# Tuning an antibody against an ArnR1-like winged helix protein

The surface this antibody covers is built from a short strand near the target's N-terminus, several helices and a loop rich in charged residues. It belongs to an ArnR1-like winged helix-turn-helix domain-containing protein from Alphaproteobacteria.

Target sequence: MEDRFSIADRYILTMRIIQPARVQDVLRAYAEMWDVKEDDRLKDVIYSLHEKMREDGLLVDVRKGTYLLTAKGMEIAARFIKEREIDNRRLFLMKRQRRLYQ

Starting antibody Fv: VH: QVQLVQSGAEVKKPGASVKVSCKASGYTFTNGDISWVRQAPGQGIEWMGWISAALGFTNYAQKVQGRVTMTTDRSTSTAYMDLRSLRSDDTAVYYCAREVYIFSSSTGSYILLDVWGQGTTVTVSS VL: DVVMTQSPLSLPVTLGQPASISCRSSQSLLSKYGNNRLNWFQQRPGQSPRRLIYKVSNRASGVPDRFSGSGSGTDFTLKISRVEAEDVGFYYCMQSLFLPPTFGGGTKVEIK

Here is the predicted structure of the unmutated complex.
């Protein structure tokens, strides 16, 4: 079985996994989760996408610079991934991040 | 069946504008992104930019930044590419393609342009 | 941007004989998780490009097994074990590790 994700889906799923999070945390986790190069071009894309998500009511800040998905954002995330699968993906990401920061 | 159908060929003079349409069918339009590429005669394929169907967010290649506008109409599942201030070196076949990230438990993950439109020939001549 | 260089630019082949196309990138396409992000597309005369191979060696659905890909890092190869008439056209490599994705200049395969 083959899953297909737009960039919007990938951002929302990344935030769903790591929230609450700052945009720099989303950038790092996105690069890890989707196996793309974390560079200045990706940073520009993710930061711009983050602002678009805020404008569209998909993110709410819970303290300065730290965000969660709104109810609208959570509904979109739920289309793609069950709660059980979220735990599996969270574990996967934690293992990759530990490798990079040790 | 996933399909992208583009508007017909265009002949333009230098300085004019062209707007190419790309109608999607066979999938939920917001589940993928649309990339635009072009291929000049006897040349390779050049990426021009891309638009998120879900958000309307765009990212353009530096070479065409300032001359291109990409939009979508979600109600008709159609993407548009508007290229302004045309020059003779803009003569090319313009393609839209669905850009997706593919995940498969057996093959892993990758990014690709998995479905392409039929192409739209734009000729710029004086 | 990552520069993709293909060779040869033109490849006349005899029906039933093998064909080999080279693609070289200006930067390594090996991701930190061991995946080379190199793709191949086929463009038959008068048609749009279609997906042929992804991640170096994985054939897309409906692609015959006479097509195979190999390589790592910066050097990649597409092979057709026995060329058939329907294989004429252009072949392009594309990298998808760096933004923007970039294509090779193409290789024209034709029957001599």
């Amino acid at each position: 079985m083959e899953d297909r994700f737009s960039i919007a889906d990938r951002y929302i799923l990344t935030m769903r996994i790591i929230q609450p999070a700052r945009v720099q945390d989303v950038l790092r986790a996105y690069a890890e989760m989707w196996d793309v190069k974390e560079d200045d071009r990706l940073k520009d894309v993710i930061y711009s996408l983050h602002e678009k998500m805020r404008e569209d009511g998909l993110l709410v800040d819970v303290r300065k610079g730290t965000y969660l998905l709104t109810a609208k954002g959570m509904e979109i995330a739920a289309r793609f991934i069950k709660e059980r699968e979220i735990d599996n993906r969270r574990l996967f990401l934690m293992k990759r991040q530990r490798r990079l920061y040790q | 069946q996933v399909q992208l159908v583009q508007s017909g060929a265009e002949v333009k003079k230098p300085g004019a504008s062209v707007k190419v349409s790309c109608k999607a069918s066979g999938y939920t339009f917001t589940n993928g992104d649309i990339s635009w590429v072009r291929q000049a005669p006897g040349q390779g394929i050049e990426w021009m930019g891309w638009i998120s169907a879900a958000l309307g967010f765009t990212n353009y290649a530096q070479k065409v930044q300032g001359r291109v506008t990409m939009t979508t109409d979600r109600s008709t599942s159609t993407a548009y590419m508007d290229l302004r201030s045309l020059r003779s070196d803009d003569t090319a076949v313009y393609y839209c393609a669905r850009e997706v990230y593919i995940f498969s438990s057996s093959t892993g993950s990758y990014i690709l342009l998995d479905v392409w439109g039929q192409g739209t020939t734009v000729t710029v001549s004086s | 941007d990552v520069v993709m260089t293909q060779s040869p630019l033109s490849l006349p082949v005899t029906l039933g004989q093998p064909a080999s196309i080279s693609c070289r990138s200006s930067q390594s396409l090996l991701s930190k998780y061991g995946n080379n992000r190199l793709n191949w597309f086929q463009q038959r005369p008068g048609q749009s490009p279609r997906r042929l191979i992804y991640k170096v060696s994985n054939r897309a659905s409906g692609v015959p097994d006479r097509f195979s890909g190999s390589g790592s890092g910066t050097d990649f190869t597409l092979k057709i074990s026995r060329v058939e008439a329907e294989d004429v056209g252009f072949y392009y490599c594309m990298q998808s590790l760096f933004l923007p994705p970039t294509f090779g200049g193409g290789t024209k395969v034709e029957i001599k």

Antibody residues are labelled VH or VL, and all others are the target's. Numbering runs sequentially along each chain, with no antibody scheme applied. At the start, CDR-H3 lies along the strand from Asp3 to Phe5, CDR-H2 meets the helix bearing Ser48 and Lys52, and CDR-L1 surrounds Asp35 in the loop.

The structures and the effects of all mutations are computed, not measured.

## 1. VH Asn59Asp

VH Asn59Asp produces much weaker predicted binding. The original asparagine in CDR-H2 only grazes Val45, and the mutant cannot be placed reliably on the target, so contacts offer little explanation. A negative charge may be unwelcome near Asp44. The starting design remains the running best.

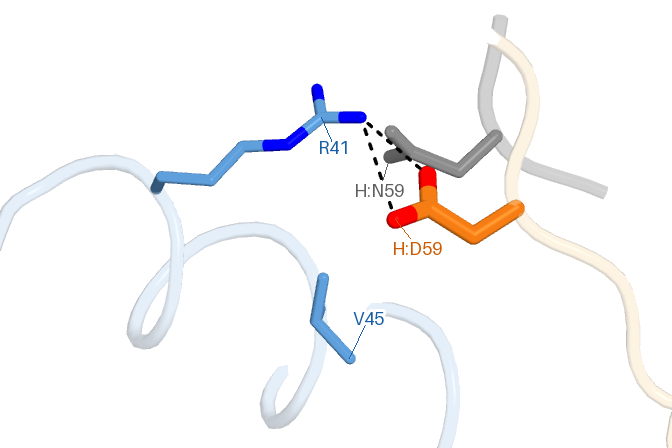
VH Asn59Asp beside Arg41 and Val45, with the old side chain gray, the new one orange and target residues blue. Here and below, any dashes link polar atoms that lie close in one sampled model; some don't hold up in repeat predictions, and the text doesn't count them.

## 2. VH Gly32Ala, Phe57Val and Tyr101Phe

If VH Gly32Ala, VH Phe57Val and VH Tyr101Phe are made together, the antibody is expected to bind better. VH Ala32 brushes Ser6, as the glycine did. VH Val57 extends its predecessor's contact with Ser48 to Leu49 and Lys52, suggesting that a compact side chain suits this helix. VH Phe101 loses the tyrosine's hydrogen bond to the Trp34 backbone but still rests against Phe5, Arg10 and Trp34.

Elsewhere, VH Asn59 settles onto Val45 and the VH Tyr60 backbone bonds to Arg41. No single mutation can take the credit, and all three enter the running best.

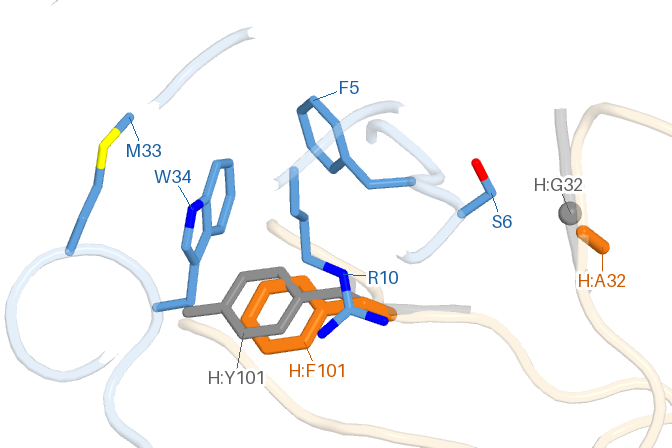
VH Tyr101Phe and VH Gly32Ala with target Phe5, Ser6, Arg10, Met33 and Trp34.

## 3. VH Asp33Asn

With VH Asp33Asn, the antibody is predicted to hold the target far less firmly. The aspartate sits against Ser6 and Ile7 and hydrogen-bonds to the Ile7 backbone, while the mutant gives no dependable complex. Asparagine is nearly the same shape, so the lost charge probably matters. The aspartate stays.

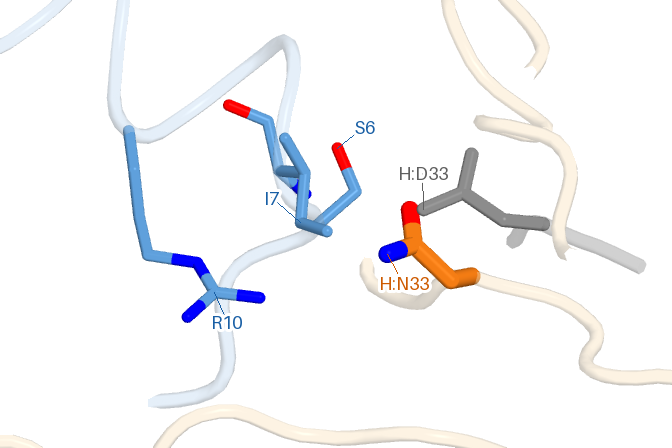
VH Asp33Asn with target Ser6, Ile7 and Arg10.

## 4. VL Ser31Asp, Tyr33Val and Leu99Tyr

Combining VL Ser31Asp, VL Tyr33Val and VL Leu99Tyr yields weaker computed binding. VL Asp31 gives up the serine's hydrogen bond to Asp35 and puts one acid near another. VL Val33 loses the tyrosine's contacts with Glu32, Asp35 and Arg96. VL Tyr99 keeps Arg41 and adds Val45. The CDR-L1 losses plausibly dominate, though the effects cannot be separated, and none of these mutations is kept.

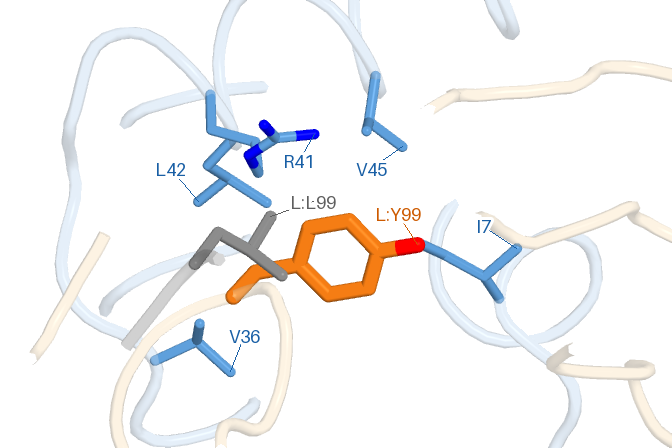
VL Leu99Tyr with target Ile7, Val36, Arg41, Leu42 and Val45.

## 5. VH Asn59Ile and Arg98Phe

If VH Asn59Ile and VH Arg98Phe are introduced, predicted binding is much worse. VH Ile59 still touches Val45 but cannot make the asparagine's hydrogen bond to Arg41, and the bond from VH Tyr60 to Arg41 disappears too. VH Phe98 removes a positive charge near Arg4, seemingly a relief, yet finds no lasting contact. Either mutation could be responsible, and both are dropped.

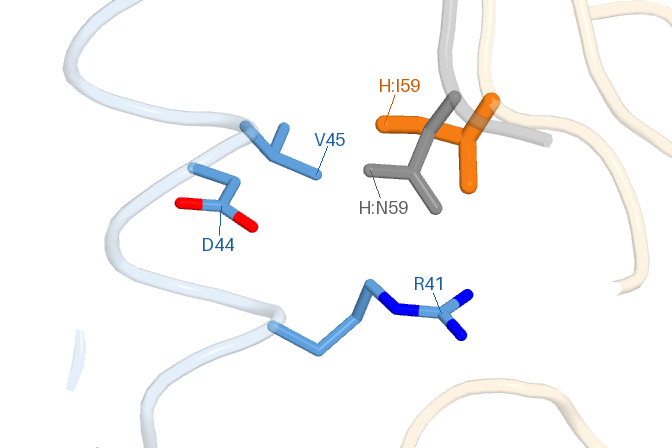
VH Asn59Ile with target Arg41, Asp44 and Val45.

## 6. VH Phe103Pro

With VH Phe103Pro, the modelled grip is far looser. The CDR-H3 phenylalanine leans on Phe5 and forms a backbone-to-backbone hydrogen bond with Asp3, whereas proline merely touches Asp3. Lacking both an aromatic ring and a backbone NH, proline is probably a poor partner for this strand. The running best is unchanged.

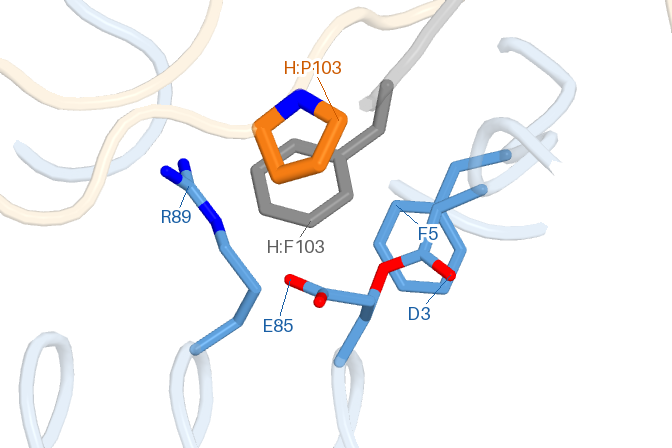
VH Phe103Pro with target Asp3, Phe5, Glu85 and Arg89.

## 7. VH Asn31Asp

What VH Asn31Asp produces is tighter predicted binding. Both side chains at this CDR-H1 position only skim Phe5, Ser6 and Asp9, but the aspartate also approaches Arg84. Attraction to that arginine may help, although no salt bridge appears. The mutation joins the running best.

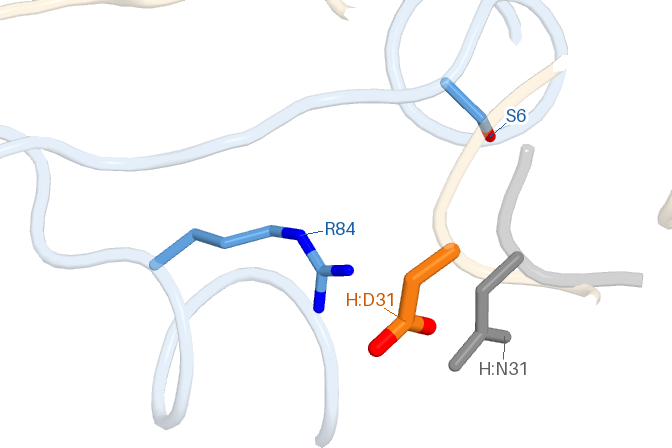
VH Asn31Asp with target Ser6 and Arg84.

## 8. VH Asn59Ser and Ile102Asn

If VH Asn59Ser and VH Ile102Asn are made, the antibody is expected to bind worse. The shorter VH Ser59 loses the Arg41 hydrogen bond and scarcely reaches Val45. VH Asn102 gains a hydrogen bond to Arg4 but loses the isoleucine's contact with Glu2. Neither effect is isolated, though the result fits a preference for asparagine at VH position 59. The pair is set aside.

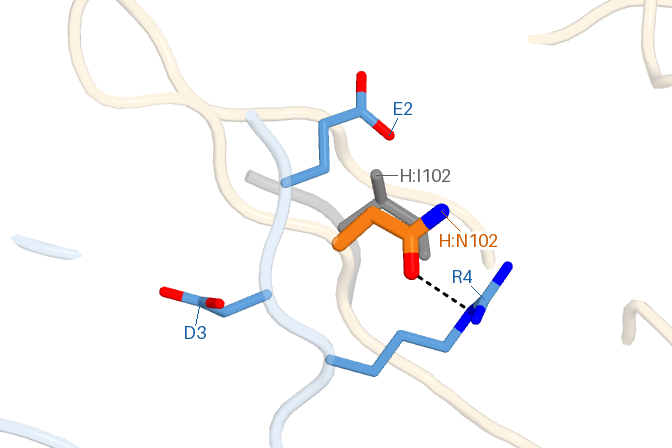
VH Ile102Asn with target Glu2, Asp3 and Arg4.

## 9. VL Ser31Lys

With VL Ser31Lys, the antibody is predicted to hold on less firmly. Lysine lies against Asp35 without the serine's hydrogen bond and brings its positive charge close to Arg96. VL Lys32 and VL Tyr33 also lose hydrogen bonds, to Asp35 and Glu32 respectively. New bonds elsewhere apparently fail to compensate, and the serine stays.

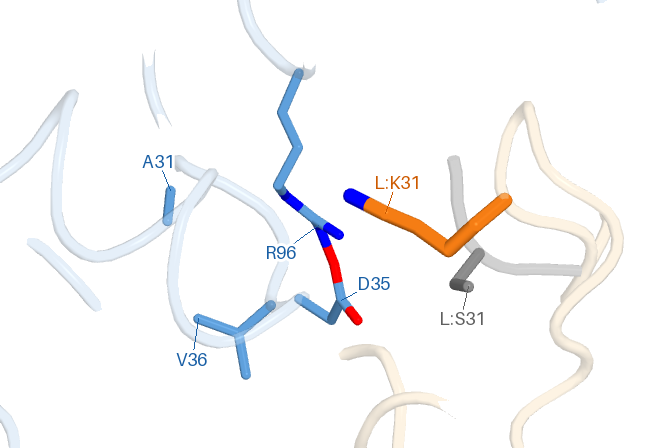
VL Ser31Lys with target Ala31, Asp35, Val36 and Arg96.

## 10. VH Asp33Glu and VL Lys32Arg

Together, VH Asp33Glu and VL Lys32Arg give tighter computed binding. VH Glu33 preserves the aspartate's charge and its contacts with Ser6 and Ile7. VL Arg32 keeps the salt bridge to Glu32 and the backbone hydrogen bond to Asp35, and now rests against Ala31 and Leu100.

CDR-H3 adjusts as well: VH Val100 meets Arg4, VH Phe103 meets Trp34, and the VH Phe101 side chain trades Phe5 for Val36. Longer reach with unchanged charge may be the benefit, on either chain or both. This mutant becomes the running best.

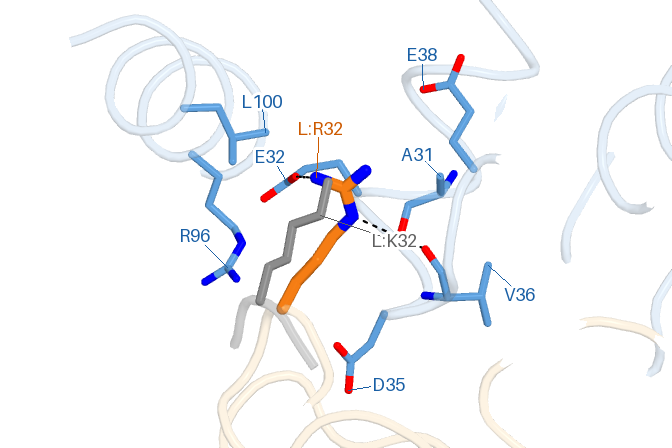
VL Lys32Arg with target residues including Ala31, Glu32, Asp35 and Leu100.

## 11. VH Glu33Asp and VL Ser31Lys

If VH Glu33Asp is paired with VL Ser31Lys, the antibody is predicted to bind much worse. Both gain salt bridges, VH Asp33 with Arg10 and VL Lys31 with Asp35. However, the lysine again sits near Arg96, and CDR-H3 loses packing against Glu2, Trp34 and Val36. Extra salt bridges are evidently no guarantee, and neither mutation is carried forward.

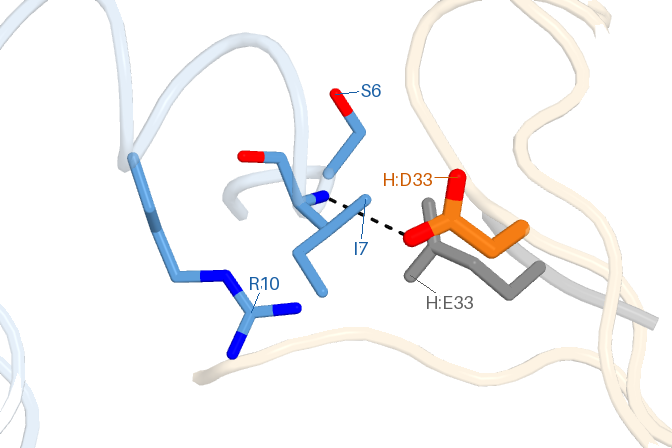
VH Glu33Asp with target Ser6, Ile7 and Arg10.

## 12. VH Ser109Asp

With VH Ser109Asp, the predicted hold is far weaker. This CDR-H3 serine hydrogen-bonds to the backbone of Trp34 and Asp35, and the mutant has no trustworthy bound arrangement. Aspartate lacks the hydroxyl donor and would probably repel Asp35. The serine is retained.

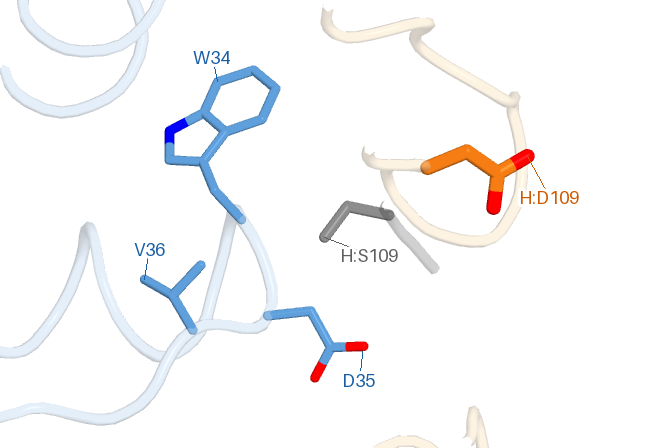
VH Ser109Asp with target Trp34, Asp35 and Val36.

## 13. VH Val57Pro and Gly108Asp

VH Val57Pro and VH Gly108Asp produce much weaker modelled binding. Beforehand, the valine nestles against Ser48, Leu49 and Lys52, and the glycine lightly touches Asp35. The mutant's placement is too uncertain to show contacts. Proline might distort CDR-H2, or the new acid might repel Asp35. Both are discarded.

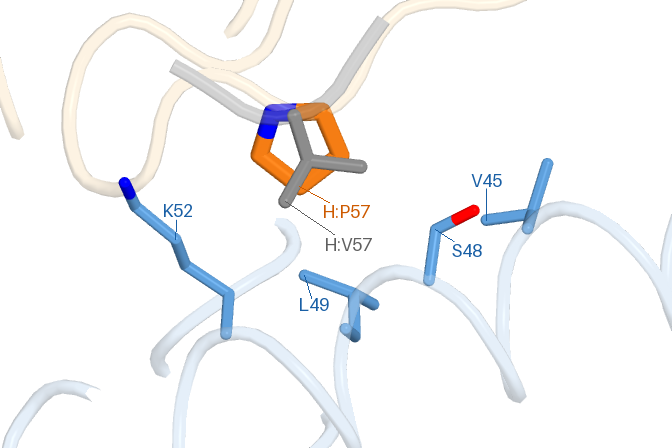
VH Val57Pro with target Val45, Ser48, Leu49 and Lys52.

## 14. VH Glu99Met

If VH Glu99Met is made, the antibody is expected to bind far worse. Neither side chain touches the target consistently, so direct contacts do not explain this. VH Phe101 loses Trp34 and Val36 while other CDR-H3 contacts appear, hinting that the glutamate supports the loop's shape. It stays in place.

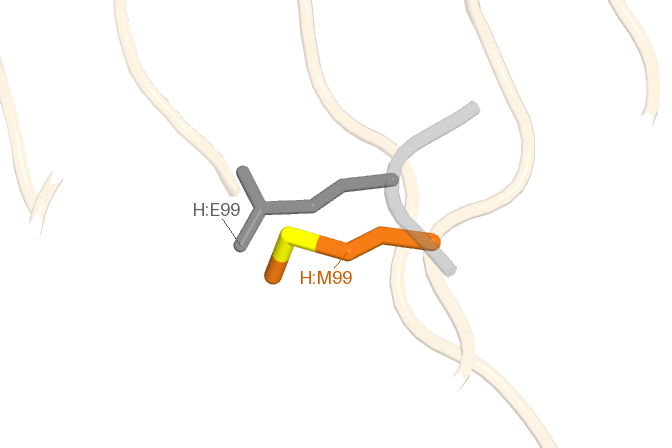
VH Glu99Met, with no target residue close enough to draw.

## 15. VL Asn35His

With VL Asn35His, the antibody holds the target less firmly in the prediction. Both side chains make only glancing contact with the target's Asp35. However, VH Ser109 and VL Tyr33 lose hydrogen bonds to the target backbone, and VH Phe101 loses Val36. The bulkier ring may nudge its neighbours, and the mutation is not kept.

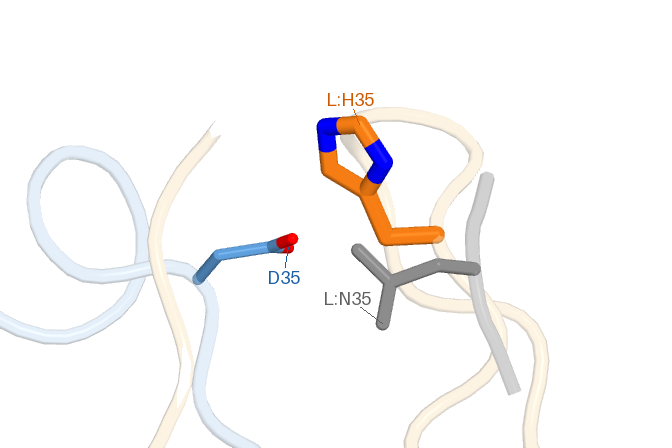
VL Asn35His with target Asp35.

## The overall best design

Mutant 10 is the overall best, with far better predicted binding than the start. It carries VH Asn31Asp, Gly32Ala, Asp33Glu, Phe57Val and Tyr101Phe, plus VL Lys32Arg.

Final sequence: VH: QVQLVQSGAEVKKPGASVKVSCKASGYTFTDAEISWVRQAPGQGIEWMGWISAALGVTNYAQKVQGRVTMTTDRSTSTAYMDLRSLRSDDTAVYYCAREVFIFSSSTGSYILLDVWGQGTTVTVSS VL: DVVMTQSPLSLPVTLGQPASISCRSSQSLLSRYGNNRLNWFQQRPGQSPRRLIYKVSNRASGVPDRFSGSGSGTDFTLKISRVEAEDVGFYYCMQSLFLPPTFGGGTKVEIK

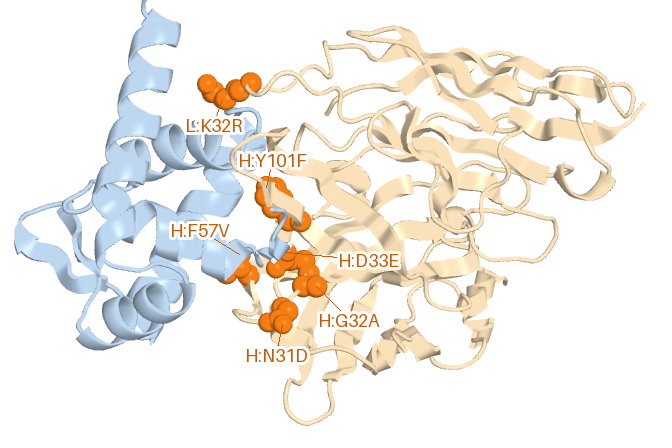
The final complex, with the target pale blue, the antibody pale orange and side chains that differ from the start as orange spheres.

## What this target wants

Along the target's strand, the predictions favor backbone pairing with Phe5 and Asp3 from VH Phe101 and VH Phe103, whose aromatic rings both reach Trp34. Nearby, they favor an acid at VH position 33 for the Ile7 backbone and another at VH position 31, near Arg84. On the helix, the preferred design uses compact, hydrophobic VH Val57 and the neutral amide of VH Asn59, which bonds to Arg41.

Around the target's Asp35, the predictions favor the small hydroxyl side chains of VL Ser31 and VH Ser109, alongside aromatic VL Tyr33. Positive charge comes from VL Arg37, paired with Asp35, and VL Arg32, paired with Glu32.

They argue against new acids or extra bulk beside Asp35, lysine at VL position 31, proline in the strand pairing, and neutralizing VH position 33. They also favor keeping VH Asn59 and VH Glu99, even though the latter makes no steady contact with the target.